# Editing a nanobody against a DUF1735 domain-containing protein

The starting design is a 117-residue nanobody that sits against loops and neighbouring strands of its target, a DUF1735 domain-containing protein from Bacteroidota. All structures and binding changes here are computed, not measured in the lab.

Target sequence: MAITLWSACKKDYPVDEDGLLITSRTECYVSNFELLGTDYVTVRTKAAVIDTLAQTIRVEVFNGTDLKNLYPQFSLITDAKLDPKIVGKVDFSNLASPKVWTVVSGNRQVRKPYTVYITVQPR

Starting design: QLQLVESGGGLVQAGGSLRLSCTASGSADYMGWFRQGPGKEREFVASIRVSDGRTYYVDSVKGRFTISRDNAKNTLYLQMNSLKSEDTAVYYCAAYILYRGKRYRHWGKGTRVTVSS

Numbering runs sequentially along each chain, without an antibody scheme. The binder's Tyr30, Phe44, Tyr56 and Tyr96 gather around the target stretch from Leu36 to Thr42, with Tyr96 hydrogen bonding to target Asp39. Binder Arg103 reaches target Thr42 and Phe62, while binder Gly101 makes a backbone hydrogen bond to target Gln121. Each step starts from the best design so far.

## Step 1: Glycine in place of Arg54, arginine in place of Tyr56

Binder Arg54 grazes target Gln73, and binder Tyr56 rests against target Leu36 and Tyr40. With glycine and arginine in their places, the predicted interaction loses strength against the starting design. The variant cannot be placed reliably and is dropped. Lost aromatic packing may contribute, but the edits are not separated.

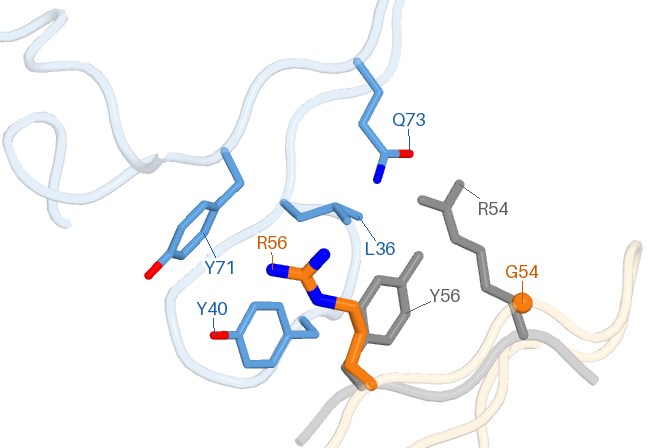
Arginine in place of Tyr56 and glycine in place of Arg54, old side chains gray and new orange, with target Leu36, Tyr40 and Gln73 in blue. Each close-up shows one of several predicted models, with close polar atoms joined by dashes; the text counts only contacts that most of the models share.

## Step 2: Threonine in place of Tyr96, isoleucine in place of Arg103

Binder Tyr96 hydrogen bonds to target Asp39 and lies against it and Val41. Binder Arg103 hydrogen bonds to the target's Thr42 backbone and leans on Phe62. Once threonine and isoleucine are introduced, the design becomes a far weaker predicted binder, with no dependable pose, and is dropped. The shorter side chains probably cannot reach the same partners.

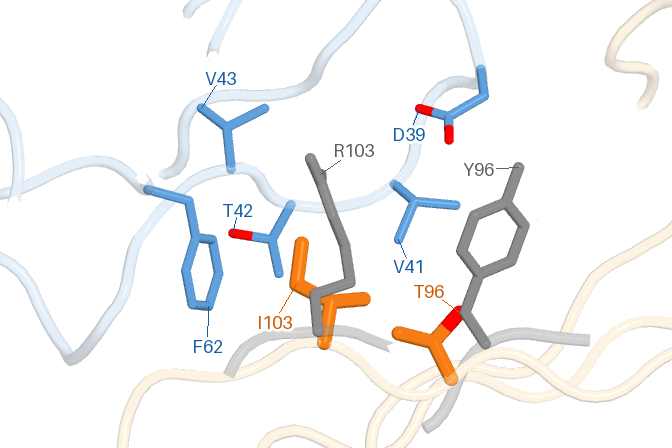
Isoleucine in place of Arg103 and threonine in place of Tyr96, with target Asp39, Val41, Thr42 and Phe62.

## Step 3: Tyrosine in place of Arg54, methionine in place of Lys102

Binder Arg54 and Lys102 only brush target Gln73 and Phe62, respectively. With tyrosine and methionine there, the binder is predicted to bind about as well as before, so neither is kept. Both new contacts are equally faint, although binder Leu98 settles against Phe62. These positions appear peripheral.

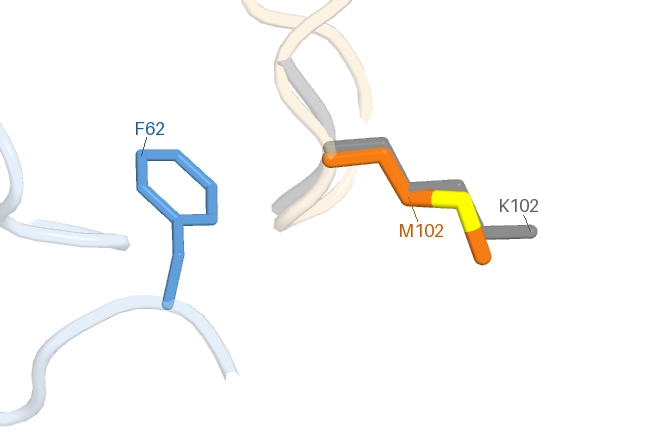
Methionine in place of Lys102, with target Phe62.

## Step 4: Phenylalanine in place of Leu98, glycine in place of Arg100

Binder Leu98 skims target Thr42 and Phe62, while binder Arg100 has no lasting contact. The modelled interaction of the phenylalanine and glycine variant gains strength over the best design so far, and both edits carry forward. Phe98 lies against target Val41 and Thr42. Its broad ring plausibly covers them better, though glycine may also help the loop bend.

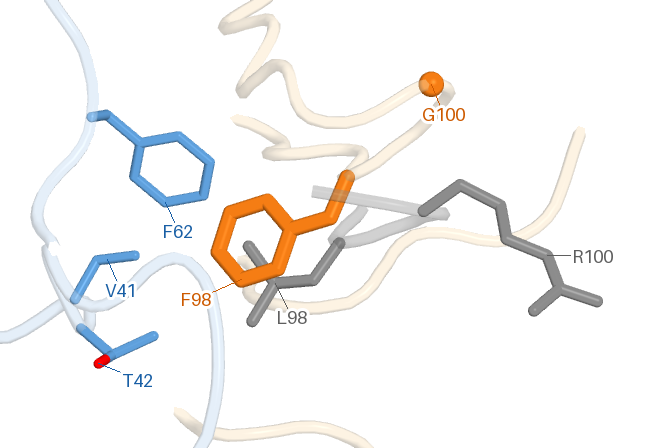
Phenylalanine in place of Leu98 and glycine in place of Arg100, with target Val41, Thr42 and Phe62.

## Step 5: Isoleucine in place of Tyr30, glutamate in place of Lys102

Binder Tyr30 covers target Val41 and Thr42, and binder Lys102 grazes target Phe62. Once isoleucine and glutamate are introduced, predicted binding becomes far weaker, and the pair is discarded. No reliable pose emerges. Losing the ring or adding negative charge near a site containing target Asp39 could each be responsible.

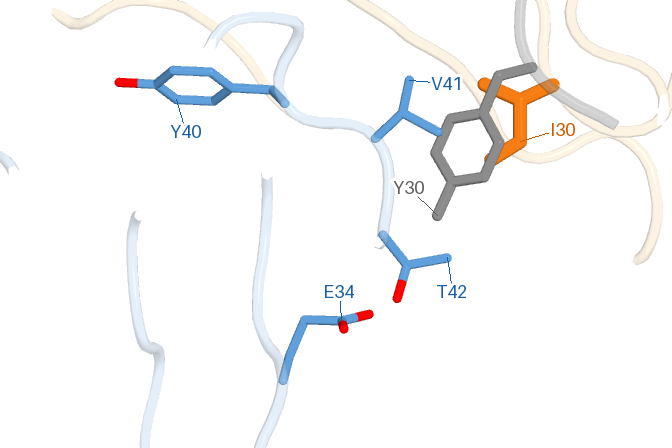
Isoleucine in place of Tyr30, with target Glu34, Tyr40, Val41 and Thr42.

## Step 6: Glutamine in place of Tyr56

Binder Tyr56, which rests on target Leu36 and Tyr40, now changes alone. With glutamine there, the binder is expected to bind far worse, so tyrosine stays. The variant's placement is uncertain, but a flexible polar side chain is probably a poor substitute for a ring on this hydrophobic patch.

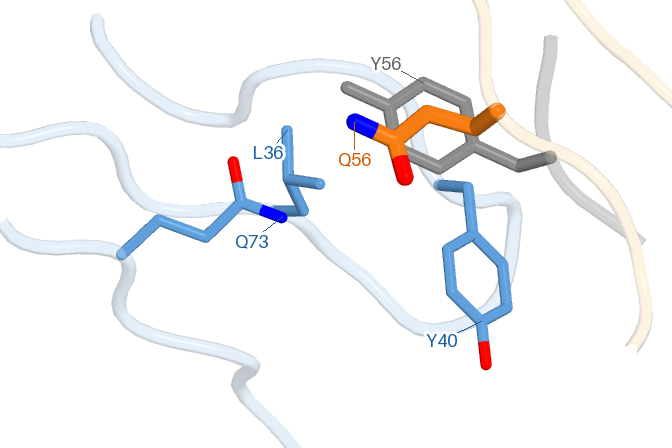
Glutamine in place of Tyr56, with target Leu36, Tyr40 and Gln73.

## Step 7: Histidine in place of Arg54, arginine in place of Tyr96

Binder Arg54 just reaches target Gln73, while binder Tyr96 hydrogen bonds to target Asp39 and contacts Val41. The histidine and arginine variant loses much of its computed binding strength, lacks a trustworthy pose and is dropped. Arginine can pair with aspartate in principle, but charge may not replace the fit of the ring.

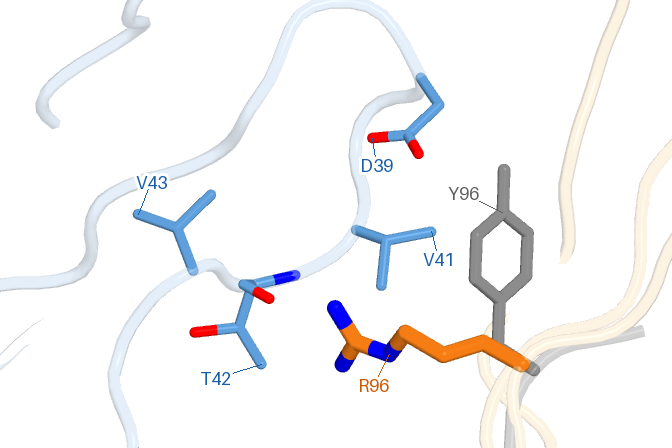
Arginine in place of Tyr96, laid onto the earlier design's pose, with target Asp39, Val41, Thr42 and Val43.

## Step 8: Arginine in place of Asp29

Binder Asp29 makes no consistent contact with the target. Once arginine is introduced, the design becomes a tighter predicted binder, and the edit is kept.

Arg29 itself only brushes target Thr42. Elsewhere, binder Ser47 gains a hydrogen bond to the target's Asp39 backbone, binder Tyr56 gains one to target Gln73, and binder Arg105 forms a salt bridge with Asp39. Exchanging negative for positive charge may help the binder settle around this acidic residue.

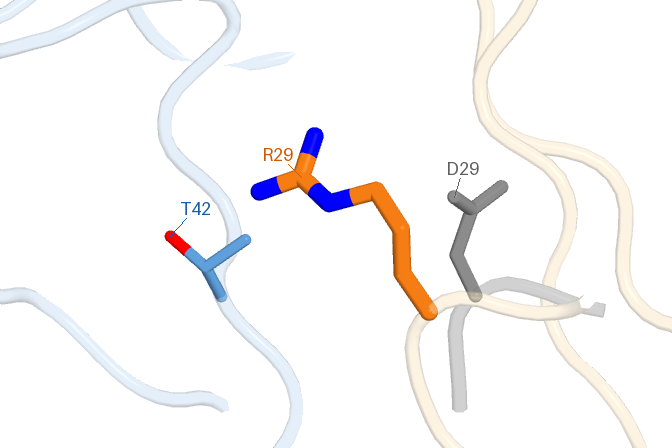
Arginine in place of Asp29, with target Thr42.

## Step 9: Glutamate in place of Arg103

Binder Arg103 hydrogen bonds to the target's Thr42 backbone and lies along Phe62. As for glutamate here, the binder ends up with far worse predicted binding and no clear pose, so arginine stays. Glutamate is shorter, negative and normally unable to donate a side-chain hydrogen bond, all of which may count against it.

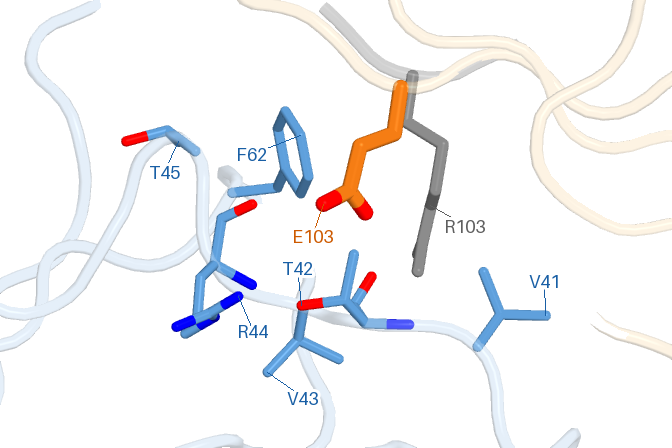
Glutamate in place of Arg103, laid onto the earlier design's pose, with target Val41, Thr42 and Phe62.

## Step 10: Asparagine in place of Arg29

Binder Arg29 touches target Thr42 only lightly. The asparagine variant's predicted interaction loses strength against the best design so far, and the edit is dropped. Asn29 has no stable contact, and the hydrogen bonds from binder Ser47 and Tyr56 disappear. This suggests that arginine contributes something beyond removing the original negative charge.

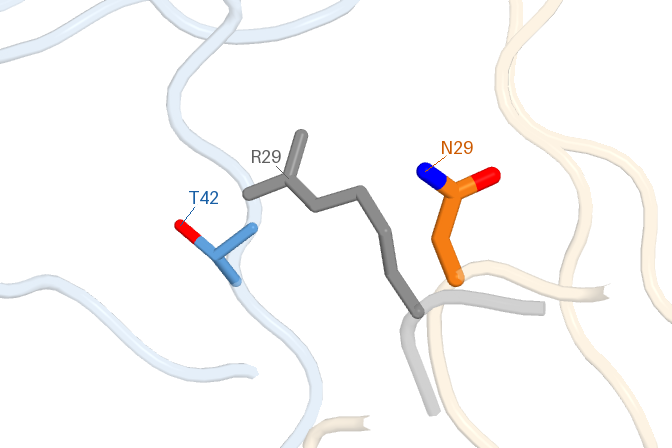
Asparagine in place of Arg29, with target Thr42.

## Step 11: Glutamate in place of Arg29, phenylalanine in place of Tyr56

Binder Arg29 grazes target Thr42, while binder Tyr56 covers target Leu36 and Tyr40 and hydrogen bonds to Gln73. Once glutamate and phenylalanine are introduced, modelled binding becomes weaker, and neither is kept.

Glu29 makes no lasting contact. Phe56 retains the packing but lacks the hydroxyl for Gln73, which bonds to binder Arg54 instead. The charge reversal, the missing hydroxyl or both could explain the loss.

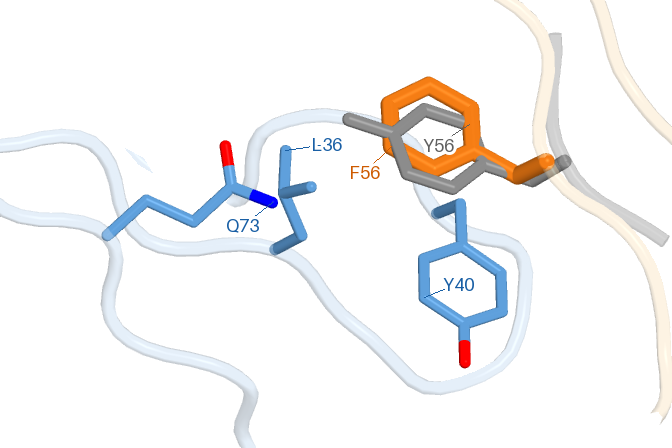
Phenylalanine in place of Tyr56, with target Leu36, Tyr40 and Gln73.

## Step 12: Arginine in place of Tyr30, phenylalanine in place of Arg105

Binder Tyr30 sits on target Val41 and Thr42, and binder Arg105 forms a salt bridge with target Asp39. With arginine and phenylalanine in their places, the binder is predicted to bind far worse. It cannot be positioned reliably and is discarded. The edits remove a packing ring and a charge partner together, so either could matter.

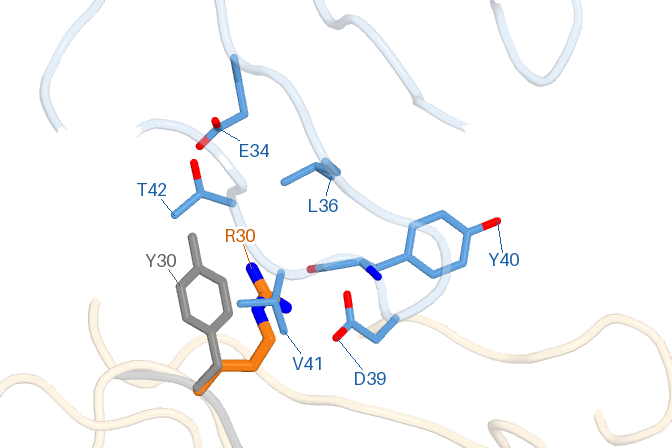
Arginine in place of Tyr30, laid onto the earlier design's pose, with target Asp39, Tyr40, Val41 and Thr42.

## Step 13: Threonine in place of both Ile97 and Tyr104

Neither Ile97 nor Tyr104 of the binder touches the target consistently. The double threonine variant's computed interaction gains strength over the best design so far, and both edits carry forward.

The threonines make no lasting contact either. However, binder Arg103 gains a salt bridge with target Asp39, a hydrogen bond to the target's Val41 backbone and packing against Val41, which binder Phe98 gives up. The edits may reshape the loop so that Arg103 fits more closely.

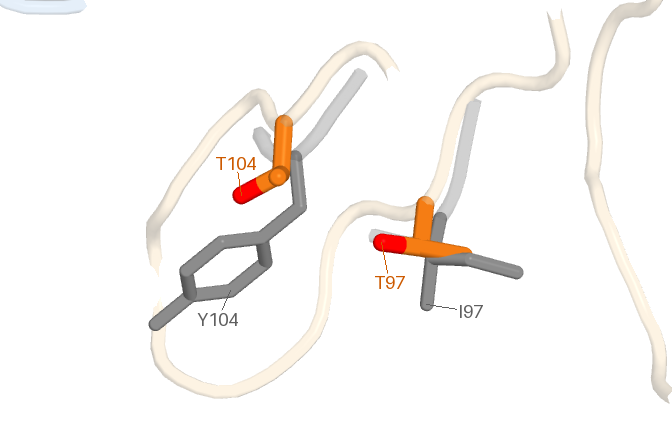
Threonine in place of both Ile97 and Tyr104, with no target residue close enough to draw.

## Step 14: Serine in place of Arg54, tyrosine in place of Phe98

Binder Arg54 skims target Gln73, and binder Phe98 now rests on target Thr42 and Phe62. Once serine and tyrosine are introduced, the design becomes a far weaker predicted binder and is dropped.

Ser54 has no regular contact, while Tyr98 keeps the packing and adds a hydrogen bond to the Thr42 backbone. Binder Arg103, though, loses its salt bridge with target Asp39 and its bond to the Val41 backbone, which probably outweighs the addition.

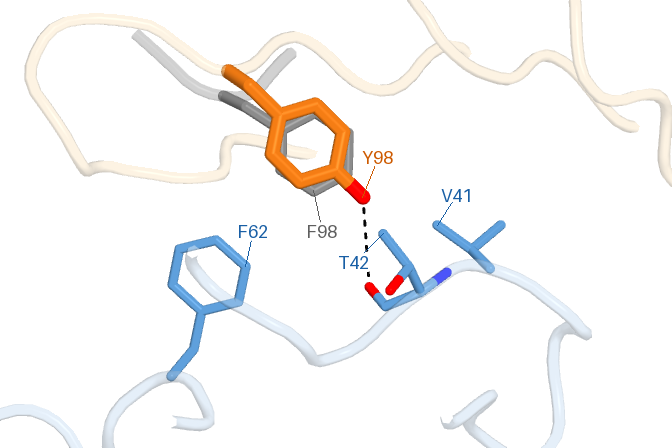
Tyrosine in place of Phe98, with target Val41, Thr42 and Phe62.

## Step 15: Tyrosine in place of Phe98

Binder Phe98, lying against target Thr42 and Phe62, now changes alone. As for tyrosine by itself, expected binding ends up far worse, so phenylalanine stays. Tyr98 retains only the Phe62 packing, and binder Arg103 loses its hold on target Asp39 and Val41. The added hydroxyl apparently suffices to unsettle that arginine.

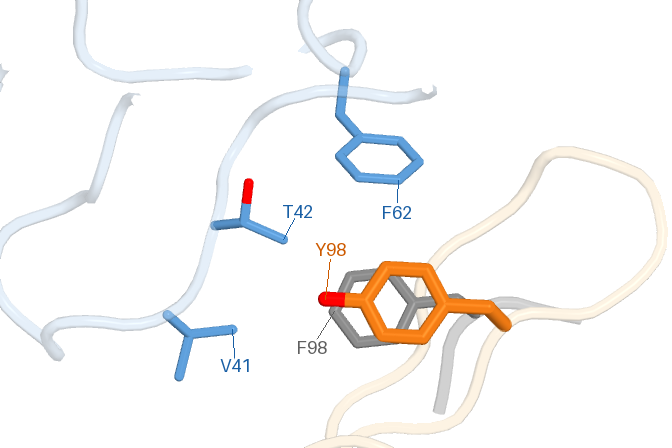
Tyrosine in place of Phe98, shown with target Val41, Thr42 and Phe62.

## Step 16: Phenylalanine in place of Tyr96

Binder Tyr96 lies against target Asp39 and Val41 and hydrogen bonds to Asp39. The phenylalanine variant's predicted interaction loses a great deal of strength, and the edit is dropped. The ring's packing survives and binder Phe98 regains Val41, but the hydrogen bond is gone. That points to the hydroxyl as a key part of the interface.

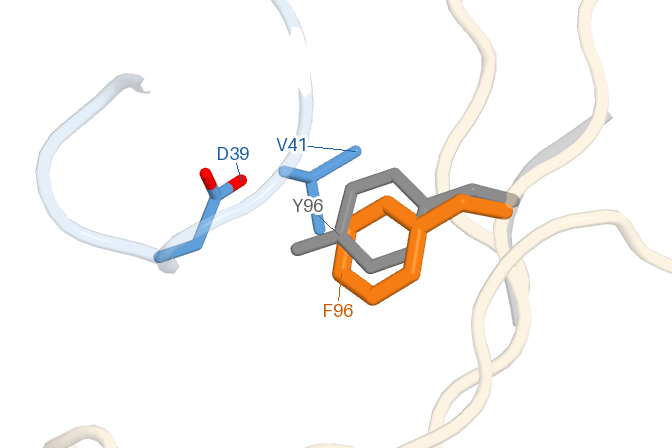
Phenylalanine in place of Tyr96, with target Asp39 and Val41.

## Step 17: Tryptophan in place of Arg103

Binder Arg103 pairs with target Asp39, hydrogen bonds to the Val41 and Thr42 backbone, and rests against Val41 and Phe62. Once tryptophan is introduced, modelled binding becomes far weaker, so arginine stays. No dependable pose emerges, but a rigid, neutral ring seems unlikely to reproduce arginine's reach and polar contacts.

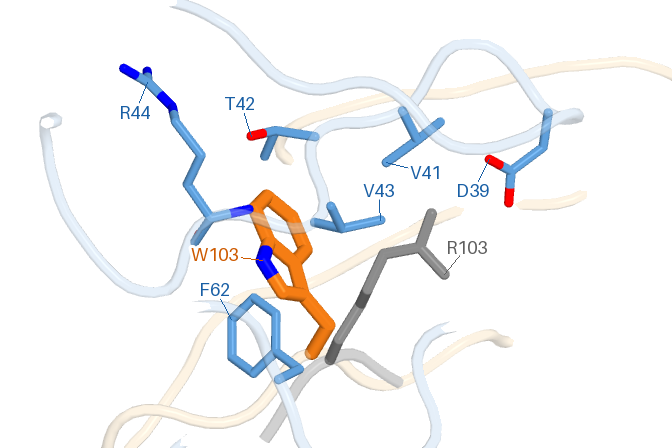
Tryptophan in place of Arg103, laid onto the earlier design's pose, with target Asp39, Val41, Thr42 and Phe62.

## The final design

The best design overall comes from step 13. It carries arginine in place of Asp29, phenylalanine in place of Leu98, glycine in place of Arg100, and threonine in place of both Ile97 and Tyr104. It is predicted to bind far better than the start, with moderate confidence in the modelled interface.

Final design: QLQLVESGGGLVQAGGSLRLSCTASGSARYMGWFRQGPGKEREFVASIRVSDGRTYYVDSVKGRFTISRDNAKNTLYLQMNSLKSEDTAVYYCAAYTFYGGKRTRHWGKGTRVTVSS

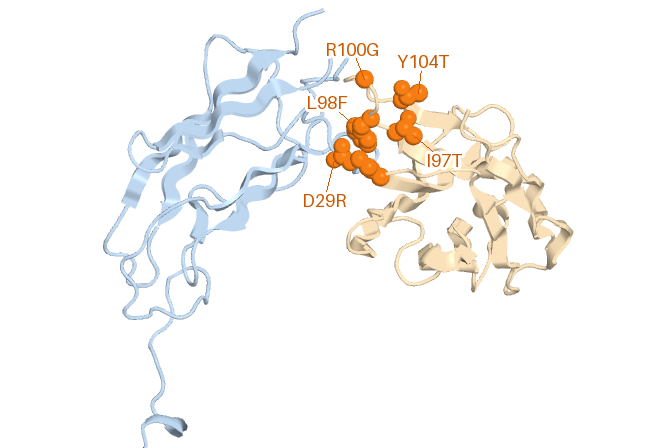
The whole final complex, target pale blue and binder pale orange, with side chains that differ from the start as orange spheres.

## What this target wants from a binder

The predictions favor aromatic packing around the target's Leu36 to Thr42 stretch, with polar partners for its Asp39. On the binder, the clearest preferences are tyrosine at 96, whose hydroxyl reaches Asp39, and arginine at 103, which engages both Asp39 and the nearby target backbone. Tyrosine suits binder position 56, and phenylalanine suits 98. Binder Tyr30 and Arg105 look worth keeping, although they change only in paired edits, while Phe44, Ser47 and Gly101 make contacts but remain untested.

Away from the main contacts, the predictions favor arginine at binder position 29 and the threonine pair at 97 and 104, apparently because they help other residues engage. They disfavor removing the hydroxyl at 96, adding one at 98, glutamine at 56, glutamate or tryptophan at 103, and aspartate or asparagine at 29.